Designing a minibinder for MopA

The target is the molybdenum-pterin-binding protein MopA from Candidatus Brocadiales, possibly just one domain of it.

Target sequence: MFVTHFCFYNRYSFYLTPLCQYRYNASGLMKVKFKIWMEQDGSVAFAEGRRMLLEAVDRLGSLNAAAKELGMSYRAAWGKIKATEKTLGMKLLDVTTGGKGGGGAKLTREARELVSFYNSYMQKISLIAEKEFKLMFKQK

The starting binder has 74 residues and three helices: PVASEPRRLYEALWDIMFGGGDESPIARQRRMNALLRAVRRARRRLRRRRRRGESDDEEDEILAAIEEFLENFL

Structure prediction before any mutation:
């Protein structure tokens, strides 16, 4: 019933048919999926993509390298960081002026805490969501 | 008409968000960024058509919703 209403309500979802069929024929393979982002004053403050960008900077030591890894231009990555800093009211990167056209970047303390919080929160919420889904949907 | 570009872009978004493939998080993010660029290109084309009186307002509403969603995740 709910799955049928979801398919009808979302007129663009042809891929819901496989989920409905799979649930009908499956022995407990249905899973819940969701996305979470943080907002401040109605604006997106932080989300999975921004977390991934910051993690890539931390791992690679360079915003340019991080942008390349994620399939975005340096300008786009820089603009995303600056927009996020404006929304949060905090600095996210310390850019080192190494003098060689590829200066490094490090996460600020605030950025590391934000990434850590998001990862921990998502992990905890995912476990809760999966547990509640199994209980309410009566998976074996 | 219904299999238009807005519909194809929405279906692409759905596949990235909820598709069953074992895709790495980095690969998924690259697909999200590529989709955002495609949506922006489609909106530019649609705005040119609207200036000529040739477009459906519903198409722009769909593309705008897709763009807003992608910007929230990127």
């Amino acid at each position: 019933m709910f799955v049928t209403h979801f398919c009808f309500y979302n007129r663009y979802s042809f891929y819901l048919t496989p989920l409905c069929q799979y649930r009908y024929n499956a022995s407990g393979l249905m899973k819940v999926k969701f996305k979470i982002w943080m907002e401040q004053d109605g604006s997106v403050a932080f989300a999975e993509g921004r977390r991934m960008l910051l993690e890539a900077v931390d791992r690679l030591g360079s915003l340019n390298a991080a942008a390349k890894e994620l399939g975005m231009s340096y300008r786009a990555a820089w603009g995303k960081i600056k927009a996020t800093e404006k929304t949060l009211g905090m600095k996210l990167l310390d850019v080192t002026t190494g003098g060689k056209g590829g200066g490094g970047a490090k996460l600020t303390r605030e950025a590391r805490e934000l990434v850590s919080f998001y990862n921990s929160y998502m992990q905890k919420i995912s476990l809760i969501a999966e547990k509640e889904f199994k209980l309410m949907f009566k998976q074996k | 008409p219904v299999a238009s570009e807005p519909r194809r872009l929405y279906e692409a978004l759905w596949d990235i968000m909820f598709g069953g493939g074992d895709e790495s998080p980095i690969a998924r993010q690259r697909r999200m960024n590529a989709l955002l660029r495609a949506v922006r290109r489609a909106r530019r084309r649609l705005r040119r058509r609207r200036r000529r009186g040739e477009s459906d307002d519903e198409e722009d509403e769909i593309l705008a919703a897709i763009e807003e969603f992608l910007e929230n995740f990127l």

At the target site, helical residues M52 and L70 offer a nonpolar patch, with exposed backbone from K68 to G71. The binder's second helix lies here, while its third helix and tail meet target K35, W37, V44, G49 and K80. Every structure and binding outcome below is computed, and nothing has been measured.

Swaps always refer to the binder. Each variant is built from the current lead, the best design so far, and compared with it.

What does Y10Q+I26K do to the starting design?

Prediction: The pair is harmful. Binder Y10 in the first helix only grazes target Y15, while I26 in the second rests against target E69 and L70. The variant cannot be placed reliably on the target, so its contacts are unknown and neither swap can be singled out.

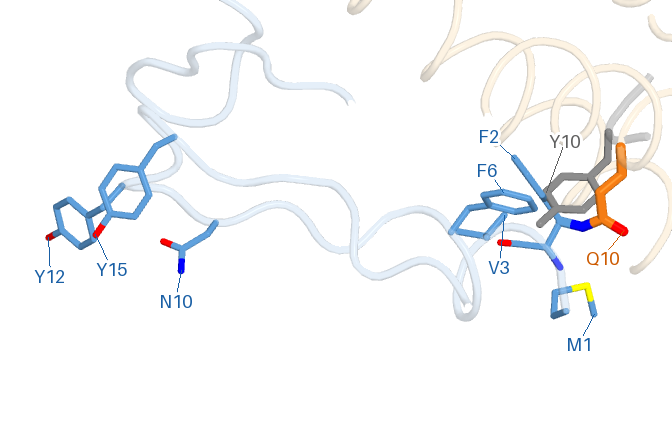
Y10Q near target F6, Y12 and Y15, with the old side chain gray, the new one orange and target residues blue. The close-ups each come from a single predicted structure, whose polar contacts are dashed; the discussion ignores those that don't recur across predictions.

How does Q29M, in the second helix, fare?

Prediction: It makes a better predicted binder and becomes the current lead. Glutamine already touches target M52 and L70. Methionine keeps both and reaches target E48 and G49, probably suiting this greasy patch better than a polar amide. The binder also resettles, bringing its F69 against target W37 and its E71 backbone to target K80.

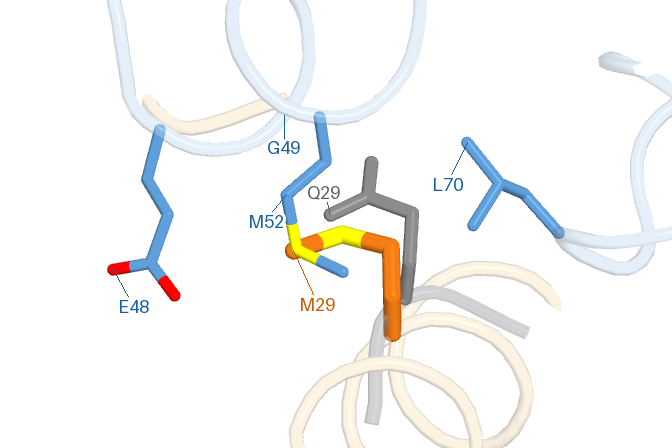
Q29M with target E48, G49, M52 and L70.

What follows from M17E+F73I?

Prediction: This is a far better predicted binder, and both swaps are carried forward. In the first helix, M17 merely leans on target K35, whereas glutamate forms a salt bridge with it. At the end of the third helix, isoleucine keeps phenylalanine's contacts with target K35 and W37, and its backbone hydrogen bonds to target E48 as well as G49. Charge pairing and a closer backbone fit are both plausible causes, but their shares are unknown.

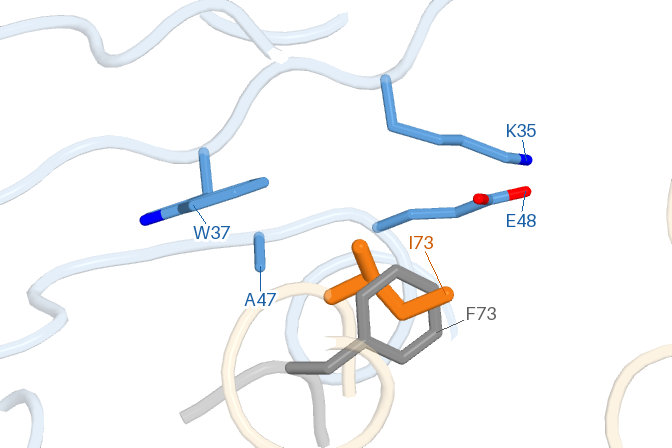
F73I with target K35, W37, A47 and E48.

What happens with E71D in the third helix?

Prediction: The swap is harmless but brings no gain, so the current lead stays. Glutamate's salt bridge to target K80 gives way to faint contact between the shorter aspartate and target R50 and K80. That bridge appears dispensable.

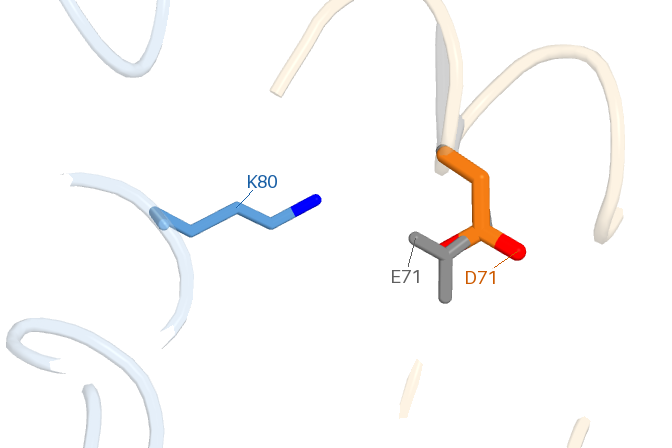
E71D with target K80.

And I62M, earlier in that helix?

Prediction: Modelled binding is essentially unchanged, and the swap is not kept. Neither side chain engages the target consistently. Binder I73 loses its backbone bond to target E48 at no evident cost.

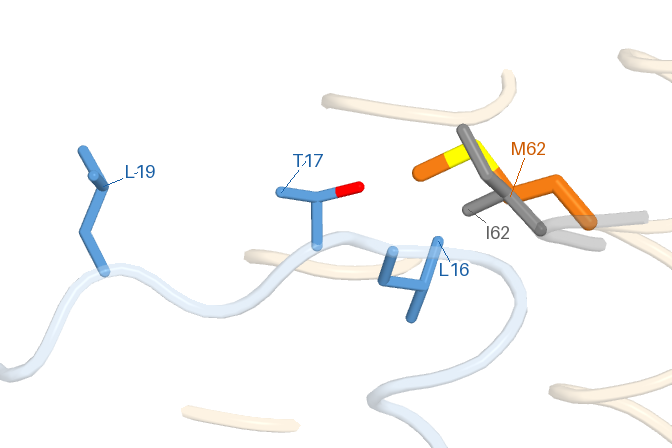
I62M near target L16, T17 and L19.

What is the effect of E61D+L74K?

Prediction: Together they are very harmful. Binder E61 in the third helix has no lasting target partner, while the terminal L74 shares a backbone hydrogen bond with target R50. The variant has no trustworthy bound arrangement. Lysine might be repelled by target R50 and K80, and aspartate might weaken the helix, but neither is tested alone.

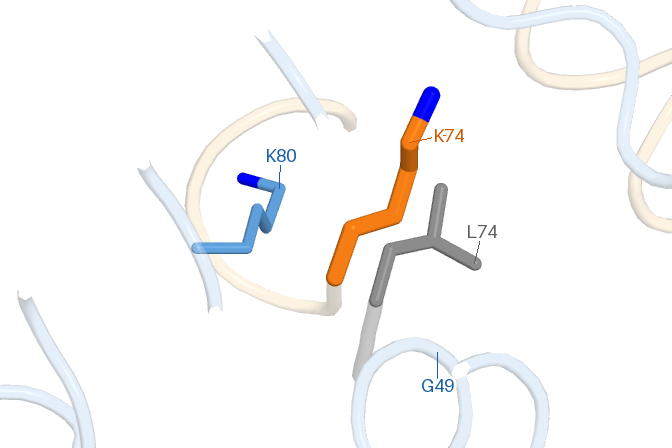
L74K with target G49 and K80.

How does M29F compare?

Prediction: It is a poorer predicted binder. The ring still meets target G49, M52 and L70 but loses methionine's contact with E48. The binder moves, and its I73 gives up the backbone bond to target E48. A rigid ring may fit this patch less well than a flexible chain.

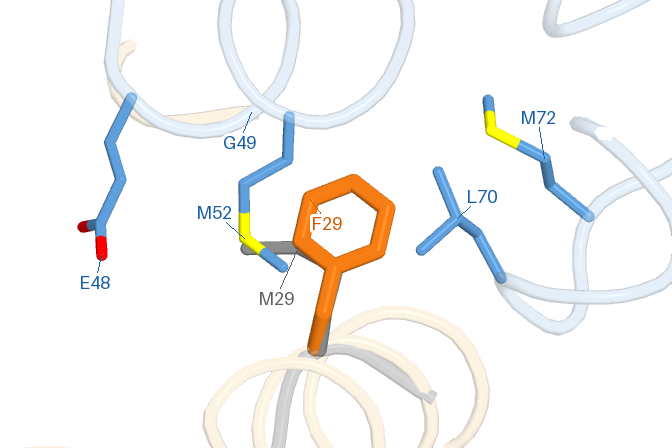
M29F with target E48, G49, M52, L70 and M72.

What comes of W14E+N33H?

Prediction: The pair is roughly neutral and is set aside. Position 14 in the first helix has no regular target contact before or after. In the second helix, binder N33 hydrogen bonds to the target L70 backbone, while histidine instead sits against target M72, perhaps an even trade.

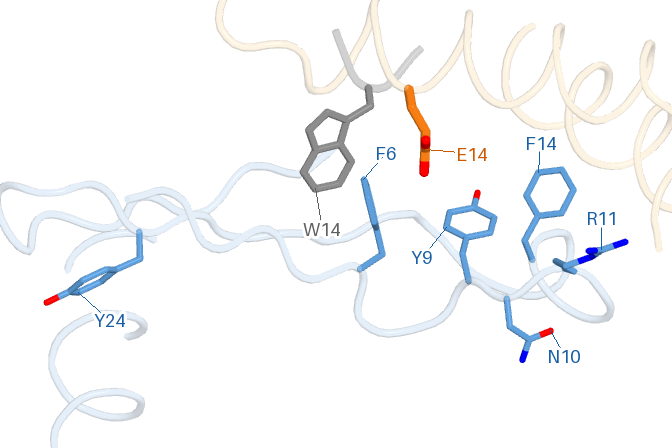
W14E near target F6, Y9, R11 and F14.

What about W14Y?

Prediction: This swap is harmless, and the current lead stands. Tryptophan has no stable partner, and tyrosine only brushes target Q21 as the binder repositions. Neither ring seems to contribute much.

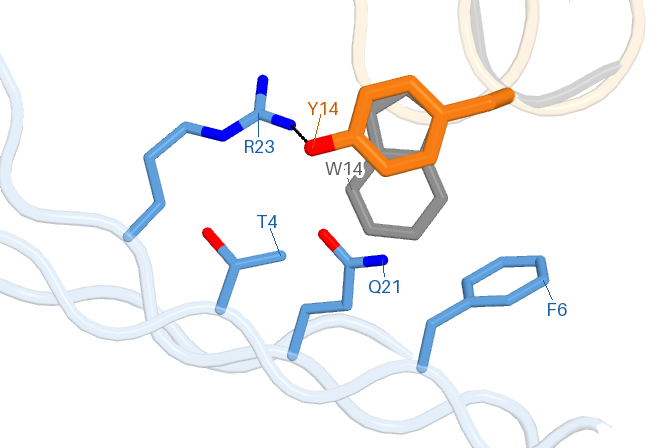
W14Y near target T4, F6, Q21 and R23, with the old binder laid onto the new pose.

Does R7K, in the first helix, matter?

Prediction: It makes little difference and is not adopted. Both residues are positive, and neither holds on to the target, although the binder's placement changes.

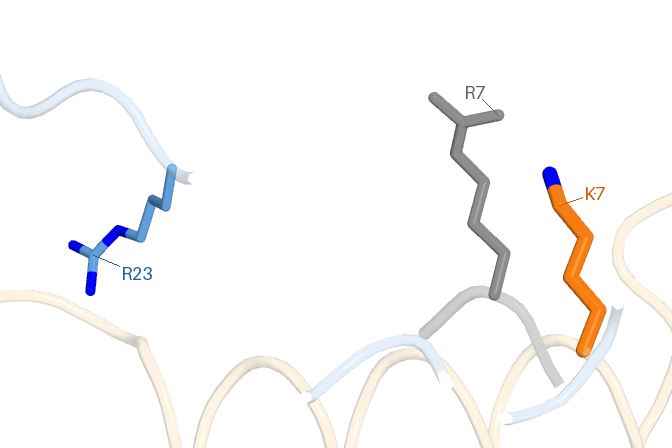
R7K near target R23.

How does W14D+P25F+I62Y turn out?

Prediction: The result is a much poorer predicted binder, with no dependable placement. Binder W14 and I62 lack consistent target contacts, and P25 in the second helix only skims target M52, so lost contacts do not explain it. The swaps may disturb the binder's own helices, but that is conjecture.

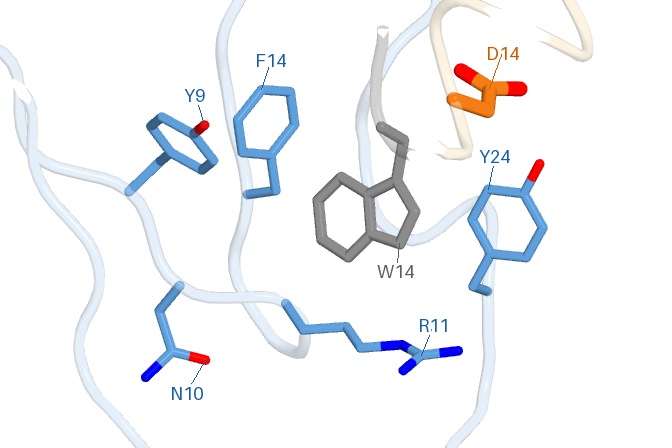
W14D near target Y9, R11 and F14, with the variant laid onto the earlier design's pose.

What does P1S+N33Q+L74Y bring?

Prediction: The combination is helpful and becomes the current lead. Position 1 stays clear of the target. Binder Q33 exchanges asparagine's bond to the target L70 backbone for contact with target G71 and M72. At the tail, leucine's backbone bond to target R50 is replaced by Y74 hydrogen bonding to target K35 and E48 and lying against E48. Binder I73 also gains target A47. Tyrosine's mix of ring and hydroxyl plausibly suits these charged neighbours, though no swap is isolated.

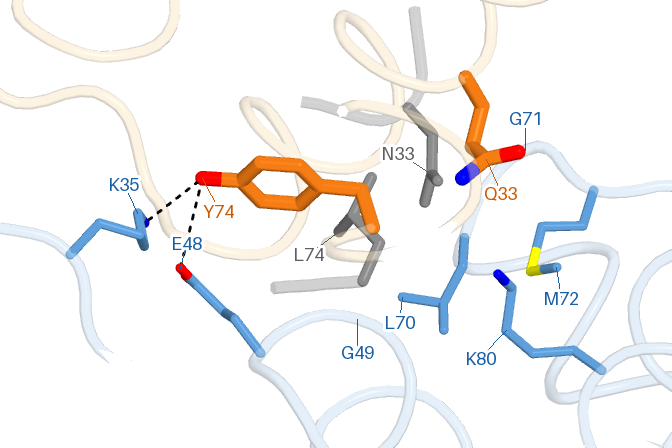
L74Y and N33Q with target K35, E48, G49, L70, G71, M72 and K80.

What does M29Q do in this setting?

Prediction: Restoring glutamine is predicted to be harmful. It retains target M52 and L70 but loses G49, and binder Y74 loses its hydrogen bond to target E48. This again suggests that the patch prefers a flexible nonpolar chain.

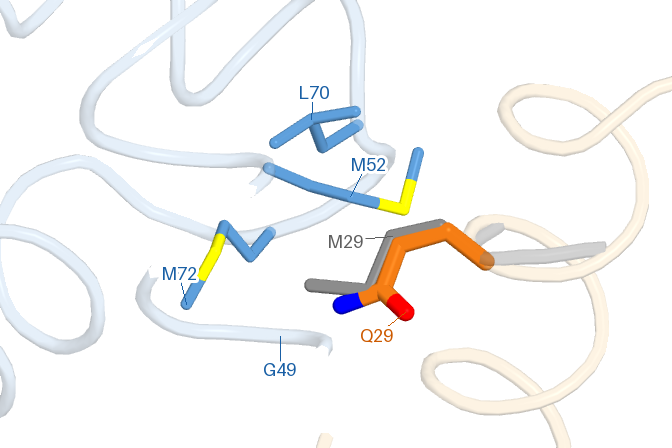
M29Q with target G49, M52, L70 and M72.

What is the outcome of I26V?

Prediction: The swap is harmless, with no gain to carry forward. The smaller valine lets go of target E69 but stays against L70, which may be the contact that matters here.

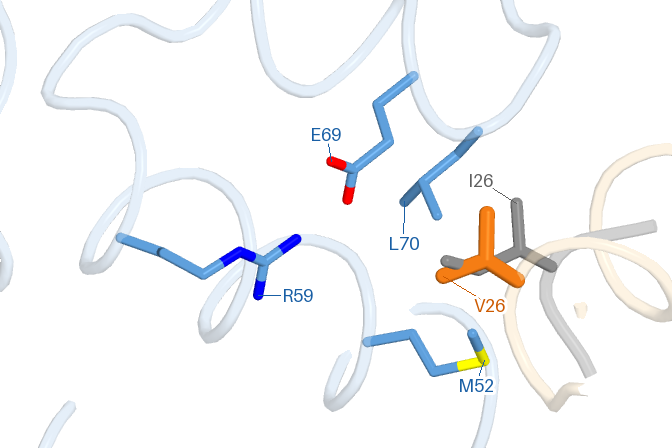
I26V with target M52, R59, E69 and L70.

And I26Q+E71K?

Prediction: This variant is a poorer predicted binder. Binder Q26 still touches target E69 and L70, and K71 keeps the backbone bond to target K80, so the contacts give no clear cause. A polar amide beside leucine, or a positive charge near lysine, could be responsible.

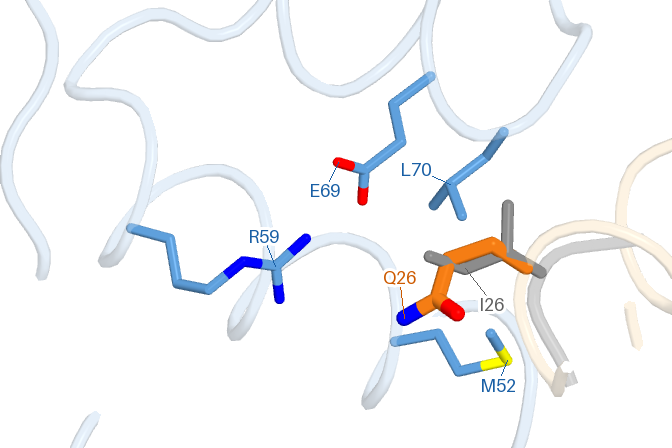
I26Q with target M52, R59, E69 and L70.

How does F69M, in the third helix, fare?

Prediction: The swap is harmful. Phenylalanine has no persistent target contact in the current lead. Methionine picks up target T17, but binder I73 loses target A47. The ring may help position the binder's end indirectly.

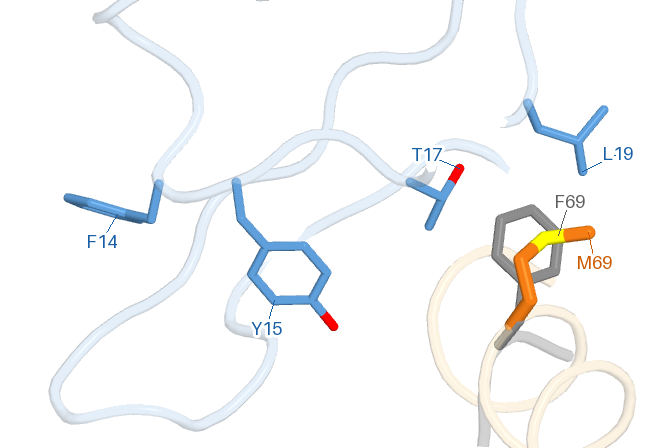
F69M near target F14, Y15, T17 and L19.

What results from R50A+F69W+E71D?

Prediction: Computed binding stays about level, and the current lead is retained. Binder position 50 in the second helix is off the interface either way. Tryptophan reaches target K35 and W37, and D71 adds a salt bridge to target K80 while keeping the backbone bond. These extra contacts yield no net benefit.

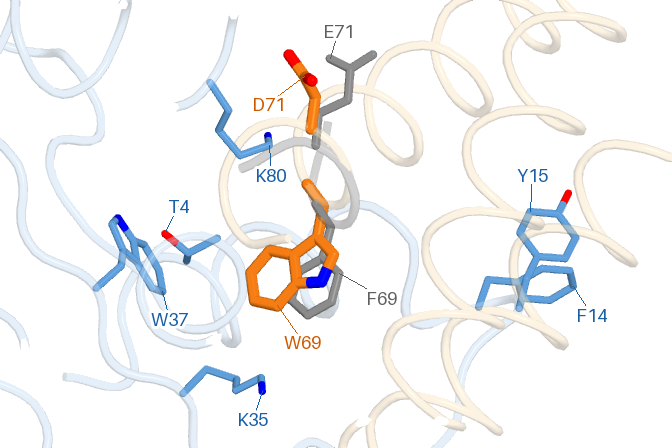
F69W and E71D with target F14, K35, W37 and K80.

The best design overall carries P1S+M17E+Q29M+N33Q+F73I+L74Y. It is a far better predicted binder than the start, with a confidently modelled interface.

Final sequence: SVASEPRRLYEALWDIEFGGGDESPIARMRRMQALLRAVRRARRRLRRRRRRGESDDEEDEILAAIEEFLENIY

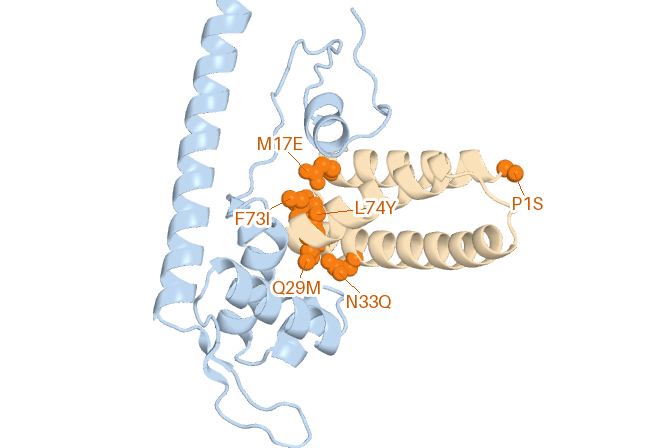
The final complex, with the target pale blue, the binder pale orange and side chains that differ from the start as orange spheres.

The predictions favor nonpolar cover for target M52 and L70. Methionine at binder position 29 has the clearest support, beating both glutamine and phenylalanine, and isoleucine or valine serves at 26. Alongside them, binder R30 and R37 hydrogen bond to the target backbone at K68, E69 and G71, and Q33 lies against target G71 and M72.

Around target K35, W37 and E48, the predictions favor an acid at binder 17, a branched nonpolar residue at 73 and a hydrogen-bonding ring at 74, though each arrives with other swaps. Salt bridges from binder R28 to target E48 and binder E68 to target R11 add to the modelled interface but are never varied. An aromatic residue seems preferable at binder 69, and either acid works at 71.

Avoid glutamine or phenylalanine at binder 29 and methionine at 69. Be wary of polar residues at 26 and lysine at 71 or 74, which appear only in harmful combinations. Modest changes at binder 7, 14 and 62 offer little predicted gain.